# An antibody Fv against a helix, strands and loops of riboflavin kinase

The surface this antibody covers on riboflavin kinase from Methanobacteriaceae comprises a charged helix, neighbouring strands and exposed loops. All structures and binding effects described here come from building and evaluating models, not from measurement.

Target sequence: MKFEGKVTSGLRKAGGFIQKEVYQEQYLDKLGFKPYPGTLNIKLNKGVDINIKKKYEKRLKIIEGNNELGDVYFLMASISNDKTTTNGAILFPTKTVHKFDTLEFVSEEKLRDSMKLNDDSKVVISI

Starting Fv: VH: EVQLVESGGGLVKPGGSLKLSCAASGFTFSDYYMSWVRQTPEKRLEWVAMIGLNPSNTYYPDSVKGRFTISRDNAKNTLYLQMSSLRSEDTAMYYCARRNVFFAFDYWGQGTLVTVSS VL: DIQMTQSPASQSASLGESVTITCLASQTIDNQLAWYQQKPGKSPQLLIYAASNLQDGVPSRFSGSGSGTKFSFKISSLQAEDFVSYYCQQNLDYRYTFGGGTKLEIK

Structure prediction before any mutation:
């Protein structure tokens, strides 16, 4: 399925979070890549009334935290603009302030640079 | 389909030990947090242990900490509960339960009865 | 730990009526609450998670609401098979706690 949205600025600094050692040791085995230490935040278009975590719950996998750091559920996906499609994953951190209409996306690349994205850039998430 | 089958319950004297097993099938066992939940004769439900995907991540309430040990063997798709220093208040039906991605227990076994009595 | 106070402990009702069961948490648990049904001689079964989401296969006559500390579970148009026991459970942290249960009995 495909979901349209726009790039937005996040309220959470995911770069430091992504680099925590408890997560680092799991990325290659679970995602198949080591993510760039930052997330791309995507606000889904108005009228998308779907909880992606609930819809795809049977496909979710876990990057397990520890006593101090929460689990991160994830779903393999791709992101597209007019020119490029890039593979990655949607993250569902257990301790997030984002509403369900905002996705946190990771890739091996820094997507703002590799896809030339700014705030409000239109993107499509494919699951 | 998802199945959880507990075994190993029985009658033990206070101070005794017992090891429960839960055989899992119909899902990728190693991808899930697993838990033991017990139901007392008064029908109260009590969580007693949880184990993460990493078997070193184990969690217990104070009531059983130091007496119960949860473990898992992912190669055999089996969850365990080693109970020691058993007390009469440990008498209960013990359920194996799977935790879903919303932290609820979405599948439960049929239970195995543990009776601690003189 | 987080104490769950479930009420009532017992409720009588007739077929086709509606009932509401309440759980109060001793501190905020956001929406981290589940509801379970337990038939006599059977294990609990998940009905509702995250306060208001129906588990797949659960009839729409079951509903849940609430956030923070007060949560409600409602059965509309009671069917014969609904006269069993119900439990709430908080899952904010790994230290899960359950409500005391509600036995629903037919008048």
């Amino acid at each position: 399925m495909k979901f349209e949205g726009k790039v937005t600025s996040g309220l959470r600094k995911a770069g430091g979070f992504i680099q925590k050692e408890v997560y680092q040791e799991q990325y290659l085995d679970k995602l198949g890549f080591k993510p760039y230490p930052g997330t791309l935040n995507i606000k889904l278009n108005k009228g998308v009334d779907i909880n992606i975590k609930k819809k795809y719950e049977k496909r979710l996998k876990i990057i397990e935290g520890n006593n101090e750091l929460g689990d991160v559920y994830f779903l393999m996906a791709s992101i597209s603009n007019d020119k490029t499609t890039t593979n990655g994953a949607i993250l569902f951190p257990t301790k997030t302030v984002h509403k369900f209409d905002t996705l946190e996306f990771v890739s091996e690349e820094k997507l703002r640079d590799s896809m030339k994205l700014n705030d409000d850039s239109k993107v499509v998430i494919s699951i | 389909e998802v199945q959880l089958v507990e075994s190993g319950g029985g009658l033990v004297k206070p101070g005794g030990s017992l090891k429960l097993s839960c055989a899992a099938s119909g899902f990728t066992f190693s991808d899930y947090y697993m838990s033991w939940v017990r139901q007392t004769p008064e029908k109260r439900l009590e969580w007693v242990a949880m184990i993460g995907l990493n078997p070193s991540n184990t969690y217990y309430p104070d009531s059983v900490k130091g007496r119960f040990t949860i473990s898992r063997d992912n190669a055999k798709n089996t969850l365990y509960l080693q109970m020691s220093s058993l007390r009469s208040e440990d008498t209960a039906m013990y359920y194996c339960a799977r935790r879903n991605v919303f932290f609820a227990f979405d599948y439960w076994g049929q239970g195995t009865l543990v009776t601690v009595s003189s | 730990d987080i104490q769950m106070t479930q009420s009532p402990a017992s409720q009588s009702a007739s077929l086709g009526e509606s009932v509401t069961i309440t759980c109060l948490a001793s501190q905020t648990i956001d929406n981290q609450l589940a509801w379970y049904q337990q038939k006599p001689g059977k294990s609990p079964q998940l009905l509702i998670y995250a306060a208001s989401n129906l588990q797949d296969g659960v009839p729409s006559r079951f509903s849940g609401s609430g956030s923070g500390t007060k949560f409600s579970f409602k059965i509309s148009s009671l069917q014969a098979e609904d006269f069993v026991s119900y439990y709430c459970q908080q899952n904010l942290d790994y230290r899960y706690t359950f409500g005391g249960g509600t036995k629903l009995e037919i008048k």

Numbering is sequential along each chain. Antibody residues are labelled heavy or light, and all others belong to the target.

At the outset, heavy Tyr33 and heavy CDR-H2 hydrogen-bond to Glu64 in one loop, while heavy Arg99 forms a salt bridge with Asp71 and a hydrogen bond to Tyr73. Heavy Val101, heavy Phe102 and heavy Phe103 cover a stretch from the helix (Lys53, Lys54, Glu57) across Leu60 and Tyr73 to Thr94. Each design is made from, and compared with, the best so far, called the incumbent.

## CDR-H2 and the Glu64 loop

Once heavy Leu53Val and light Asp93Asn are introduced, the predicted interaction with the target strengthens. Heavy Val53 packs against Ile62 and makes a backbone hydrogen bond to Glu64, just as the leucine does. Light position 93 has no stable contact in either form, but loses a negative charge. Elsewhere, light Asp56 gains a salt bridge with Lys54 and light Tyr94 meets Asn66, while heavy Phe102 leaves Glu57. This design cannot apportion the credit, and both mutations enter the incumbent.

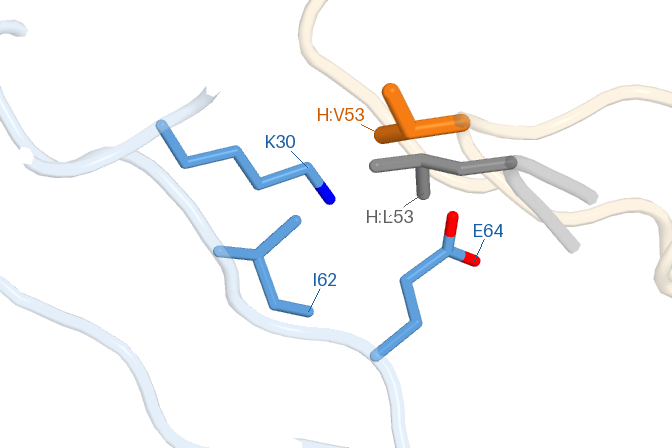
Heavy Leu53Val near Ile62 and Glu64, with the old side chain gray, the new one orange and target residues blue. Throughout, dashed lines are the polar contacts of just the one model drawn; the description keeps to bonds found in a majority of the models.

Heavy Asn57His is expected to leave affinity essentially intact. The asparagine hydrogen-bonds to Glu64, whereas the histidine rests against it. Ring packing apparently compensates for the lost bond, and the incumbent keeps asparagine.

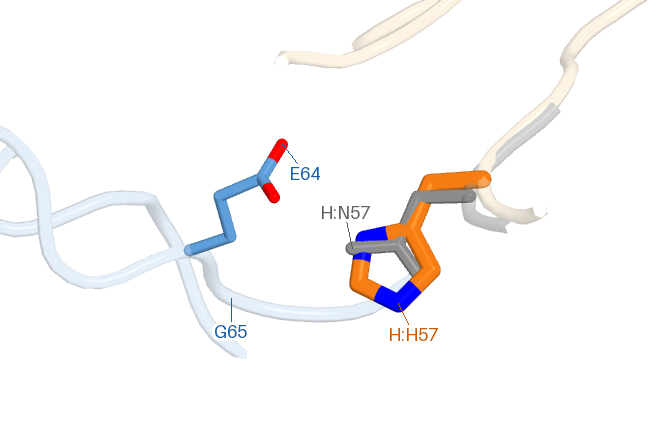
Heavy Asn57His beside Glu64 and Gly65.

## The lysines of the helix and the Thr94 loop

Given heavy Phe102Arg, the model expects greatly diminished binding. The phenylalanine lies against Lys53 and Lys54, whose long aliphatic stems suit an aromatic ring. The arginine variant yields no reliable pose, so its contacts cannot be read, but repulsion from the lysines is a plausible cause. Phenylalanine stays.

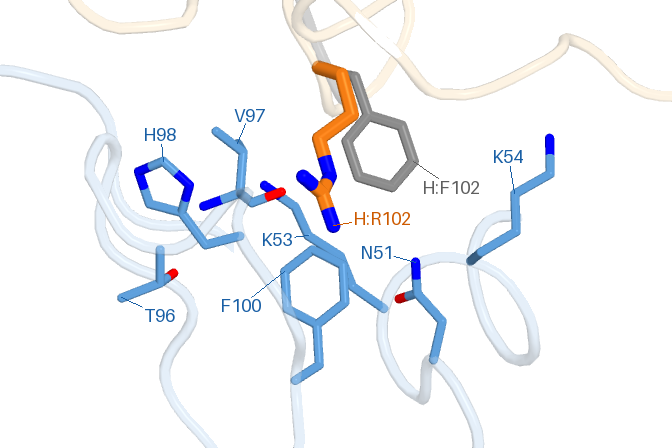
Heavy Phe102Arg, overlaid on the earlier design's pose, near Lys53, Lys54 and His98.

Light Asp30Tyr is classed as affinity-enhancing in the prediction. The aspartate in CDR-L1 only grazes Lys95, while the tyrosine packs against it. Light Gln32 also gains a hydrogen bond to the Thr94 backbone, although heavy Val53 slips off Ile62 and heavy Val101 off Glu57. A broad ring seems to serve this edge better than a short acid, even beside a lysine. This design becomes the incumbent.

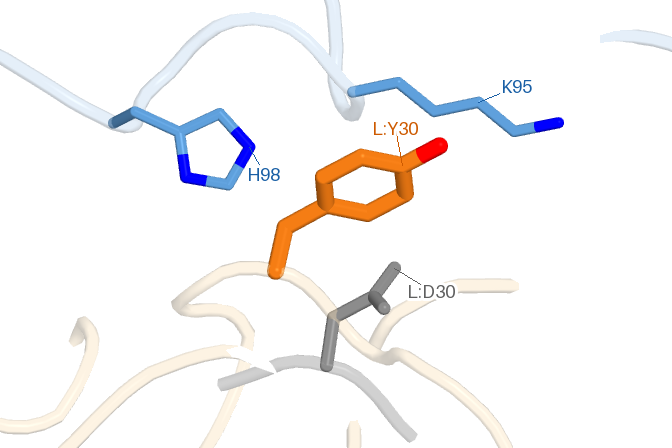
Light Asp30Tyr with Lys95 and His98.

## The rim around Ile62 and Glu64

As a result of heavy Asn57Ser, predicted affinity decreases. In the present incumbent the asparagine merely brushes Glu64 and Gly65, and the serine brushes only Glu64. So small a change explains little, though the tolerance of histidine suggests that serine may be too short. The mutation is discarded.

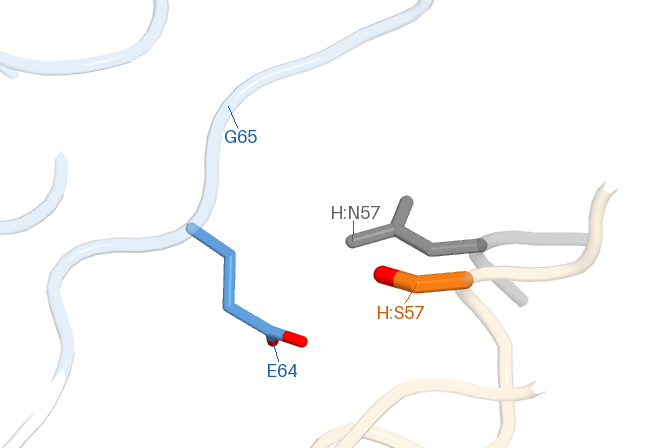
Heavy Asn57Ser beside Glu64 and Gly65.

In the heavy Val53Leu variant, modelled recognition of the target roughly equals that of the incumbent. Restoring leucine recovers packing on Ile62 and preserves the backbone bond to Glu64, without evident benefit, so valine stays. This hints that light Asp93Asn drove the gain in the first design, although the background now differs.

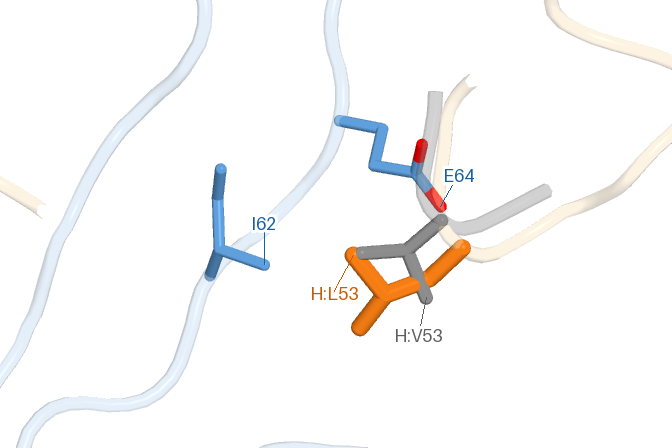
Heavy Val53Leu with Ile62 and Glu64.

## CDR-L3 and the loops it faces

Once light Leu92Trp is introduced, the computed interaction weakens sharply. The leucine makes only glancing contact with Thr94 and Lys95. Tryptophan packs on Lys95, but light Tyr30 loses its own contact there. The bulky indole may crowd its neighbour instead of adding useful surface, and leucine is retained.

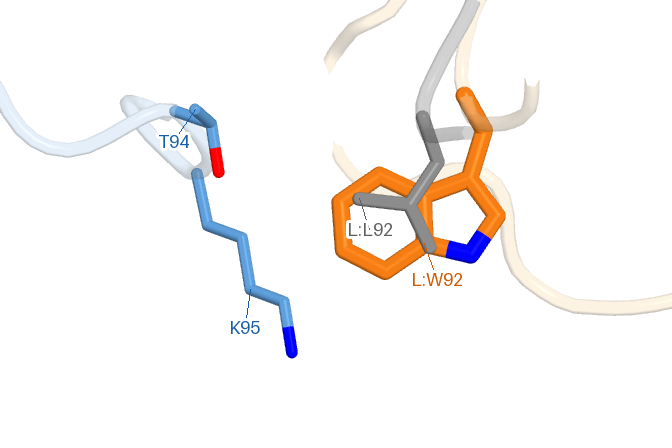
Light Leu92Trp facing Thr94 and Lys95.

Light Tyr94Arg is expected to leave affinity about where it stands. Tyrosine packs on Asn66 and Asp71 and hydrogen-bonds to the latter. Arginine instead forms a salt bridge with Asp71 and hydrogen-bonds to the backbone of Asn66 and Leu69. Either long side chain can donate hydrogen bonds to this loop, which may explain their equivalence. The incumbent keeps tyrosine.

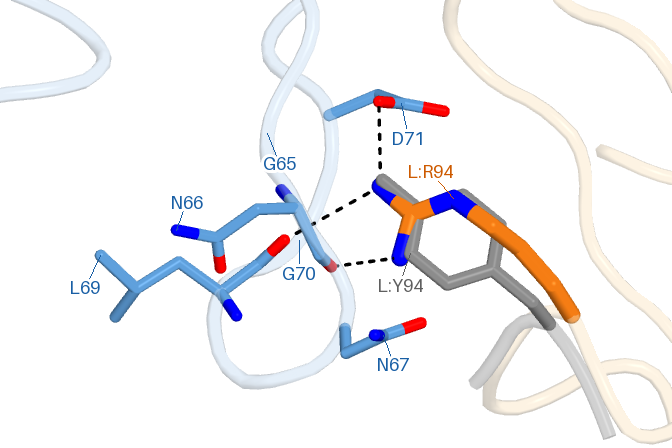
Light Tyr94Arg with Asn66, Leu69 and Asp71.

## CDR-H2 and CDR-H3 across the centre of the site

Given heavy Asn54Arg together with heavy Asn100His, the model expects much poorer binding. Heavy Arg54 keeps the backbone bond to Glu64, adds salt bridges to Glu25 and Glu64, and packs on Gln26. Heavy His100 hydrogen-bonds to Glu57, where the asparagine only skims Tyr73. Heavy Asp31 also pairs with Lys61. Against these gains, heavy Val101 loses its packing on Lys53 and light Asp56 its salt bridge with Lys54. A loosened hold on the helix may outweigh the new contacts, but neither mutation can be blamed alone. Both are dropped.

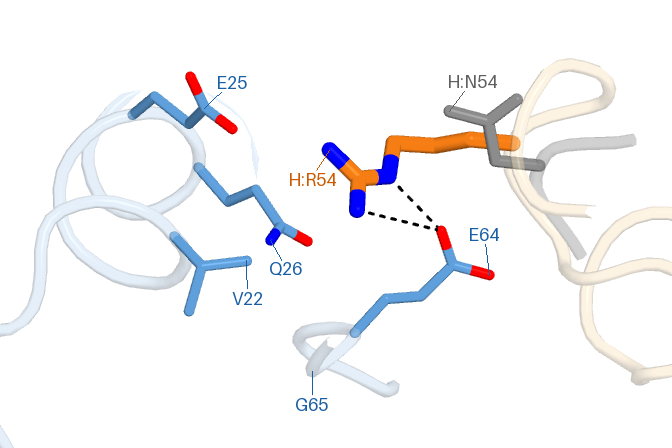
Heavy Asn54Arg near Glu25, Gln26 and Glu64.

Heavy Phe103Leu falls, by prediction, in the affinity-enhancing class. Phenylalanine packs on Tyr73 and Thr94, and leucine only on Thr94. Heavy Val101 regains Glu57, but heavy Asp106 comes close to that like-charged residue and light Tyr30 leaves Lys95. The contacts offer no clear explanation, although a smaller hydrophobic side chain may let CDR-H3 settle more comfortably. The mutation joins the incumbent.

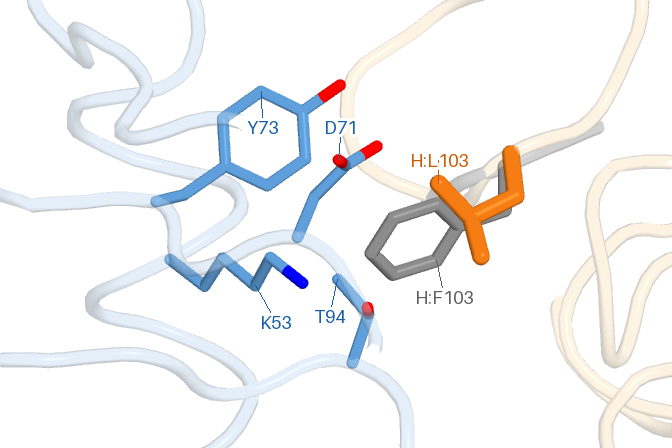
Heavy Phe103Leu with Tyr73 and Thr94.

As a result of heavy Val101Arg, predicted affinity falls steeply. Valine nestles among Lys53, Glu57, Leu60 and Tyr73, with a backbone hydrogen bond to Lys53. Arginine keeps that bond and adds another to the Leu60 backbone, but no longer packs on Lys53, and the pose shifts. A long, charged side chain appears ill suited to this partly hydrophobic recess, so valine remains.

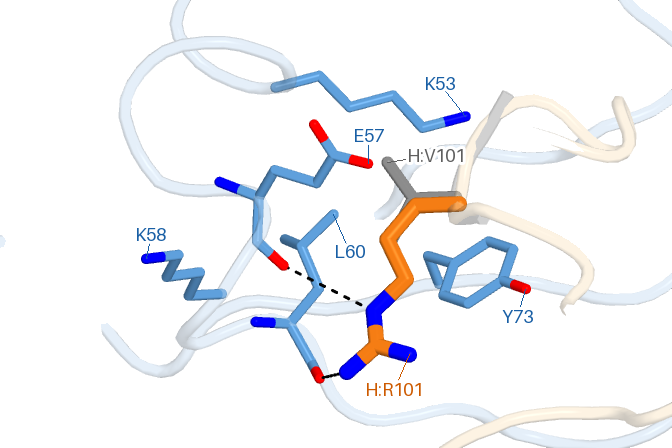
Heavy Val101Arg among Lys53, Glu57, Leu60 and Tyr73.

## Around Lys54 and Glu64

In the light Gln55Glu variant, predicted recognition is comparable to the incumbent's. The glutamine in CDR-L2 has no lasting contact, whereas glutamate forms a salt bridge with Lys54. Heavy Tyr59 meanwhile loses its packing on Asn67. An exposed ion pair often barely repays the cost of shedding water, and light Asp56 already engages this lysine. The mutation is not adopted.

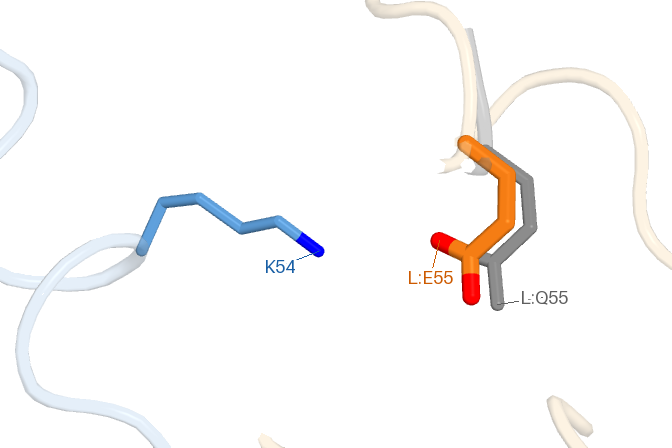
Light Gln55Glu beside Lys54.

Once heavy Gly52Leu is combined with light Gln55Glu, the modelled interaction persists largely unaltered. The glutamate again pairs with Lys54. Leucine packs on Glu64, which the glycine scarcely reaches, but heavy Tyr33 loses its hydrogen bond to that residue. Since light Gln55Glu is neutral alone, the leucine seems to make an even trade. The incumbent stands.

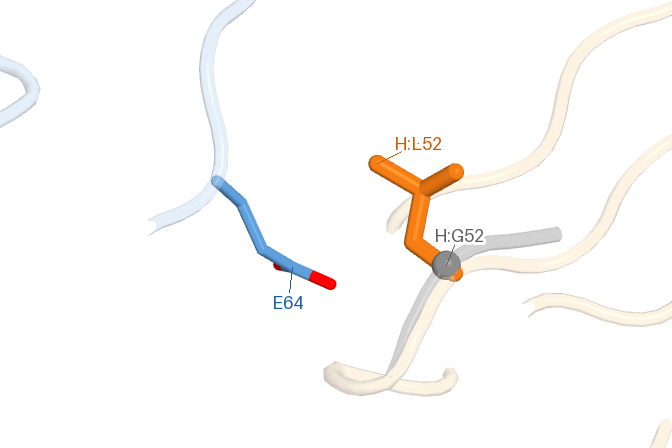
Heavy Gly52Leu beside Glu64.

Heavy Gly52Asn with heavy Asn100Leu is expected to lower affinity severely. In the incumbent, heavy Gly52 lightly contacts Glu64, and heavy Asn100 skims Glu57 and Tyr73. The variant has no dependable pose, so contacts cannot explain the loss. Heavy position 52 tolerates leucine, and both designs that replace heavy Asn100 fare very poorly. Suspicion therefore falls on the latter position, perhaps for shaping CDR-H3, though it is never mutated alone. Neither mutation is kept.

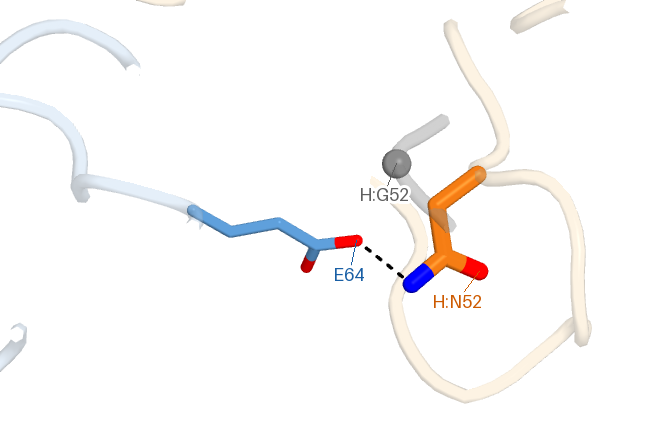
Heavy Gly52Asn beside Glu64.

Given heavy Phe102Tyr and light Tyr49Asn, the model expects diminished binding. Heavy Tyr102 still packs on Lys53, but exchanges packing on Lys54 for a hydrogen bond to its backbone. Light position 49, in the framework, loses its faint contact with Lys54. New hydrogen bonds link the light Leu54 backbone to Lys54 and light Asn93 to Lys95, while heavy Val101 leaves Glu57. Reduced packing on the helix may be responsible, but the mutations cannot be separated, and both are set aside.

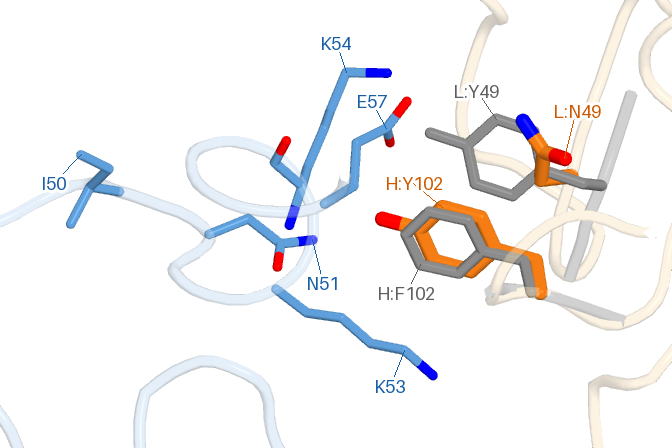
Heavy Phe102Tyr and light Tyr49Asn near Lys53, Lys54 and Glu57.

## The resulting interface

The best design overall carries heavy Leu53Val, heavy Phe103Leu, light Asp30Tyr and light Asp93Asn. It is predicted to bind far better than the starting Fv, and its interface is modelled with confidence.

Final Fv: VH: EVQLVESGGGLVKPGGSLKLSCAASGFTFSDYYMSWVRQTPEKRLEWVAMIGVNPSNTYYPDSVKGRFTISRDNAKNTLYLQMSSLRSEDTAMYYCARRNVFLAFDYWGQGTLVTVSS VL: DIQMTQSPASQSASLGESVTITCLASQTIYNQLAWYQQKPGKSPQLLIYAASNLQDGVPSRFSGSGSGTKFSFKISSLQAEDFVSYYCQQNLNYRYTFGGGTKLEIK

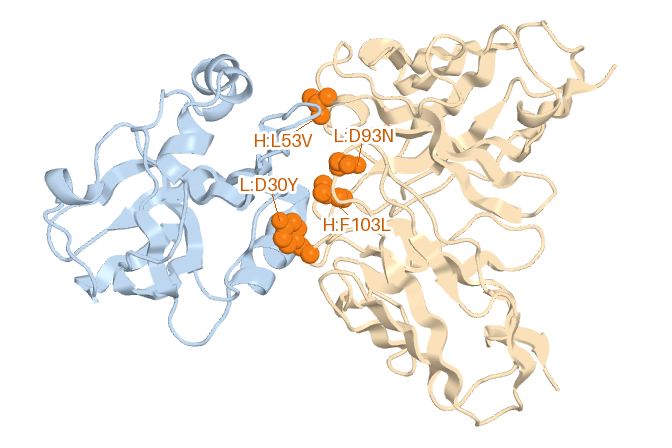
The final complex, with the target pale blue, the antibody pale orange and side chains that differ from the start as orange spheres.

The predictions favor hydrogen-bond donors around the acidic loop. Heavy Tyr33, heavy Asn57 and the backbone of heavy residues 53 and 54 engage Glu64, while heavy Tyr33, heavy Arg99 and light Tyr94 engage Asp71. Heavy position 53 accepts valine or leucine, heavy position 57 asparagine or histidine, and light position 94 tyrosine or arginine.

From the helix to Thr94, they favor hydrophobic side chains of fitting size: compact valine at heavy position 101, phenylalanine against the lysines at heavy position 102, and leucine at heavy position 103. At the edges, tyrosine is preferred at light position 30, where it finally rests on Val97, and asparagine probably at light position 93. Heavy Asp31 and light Asp56 pair with Lys61 and Lys54.

The predictions disfavor arginine at heavy positions 101 and 102, tryptophan at light position 92 and serine at heavy position 57, and they suggest caution in replacing heavy Asn100. Added salt bridges bring no computed gain in these designs, so close packing on the helix is better preserved than traded for them.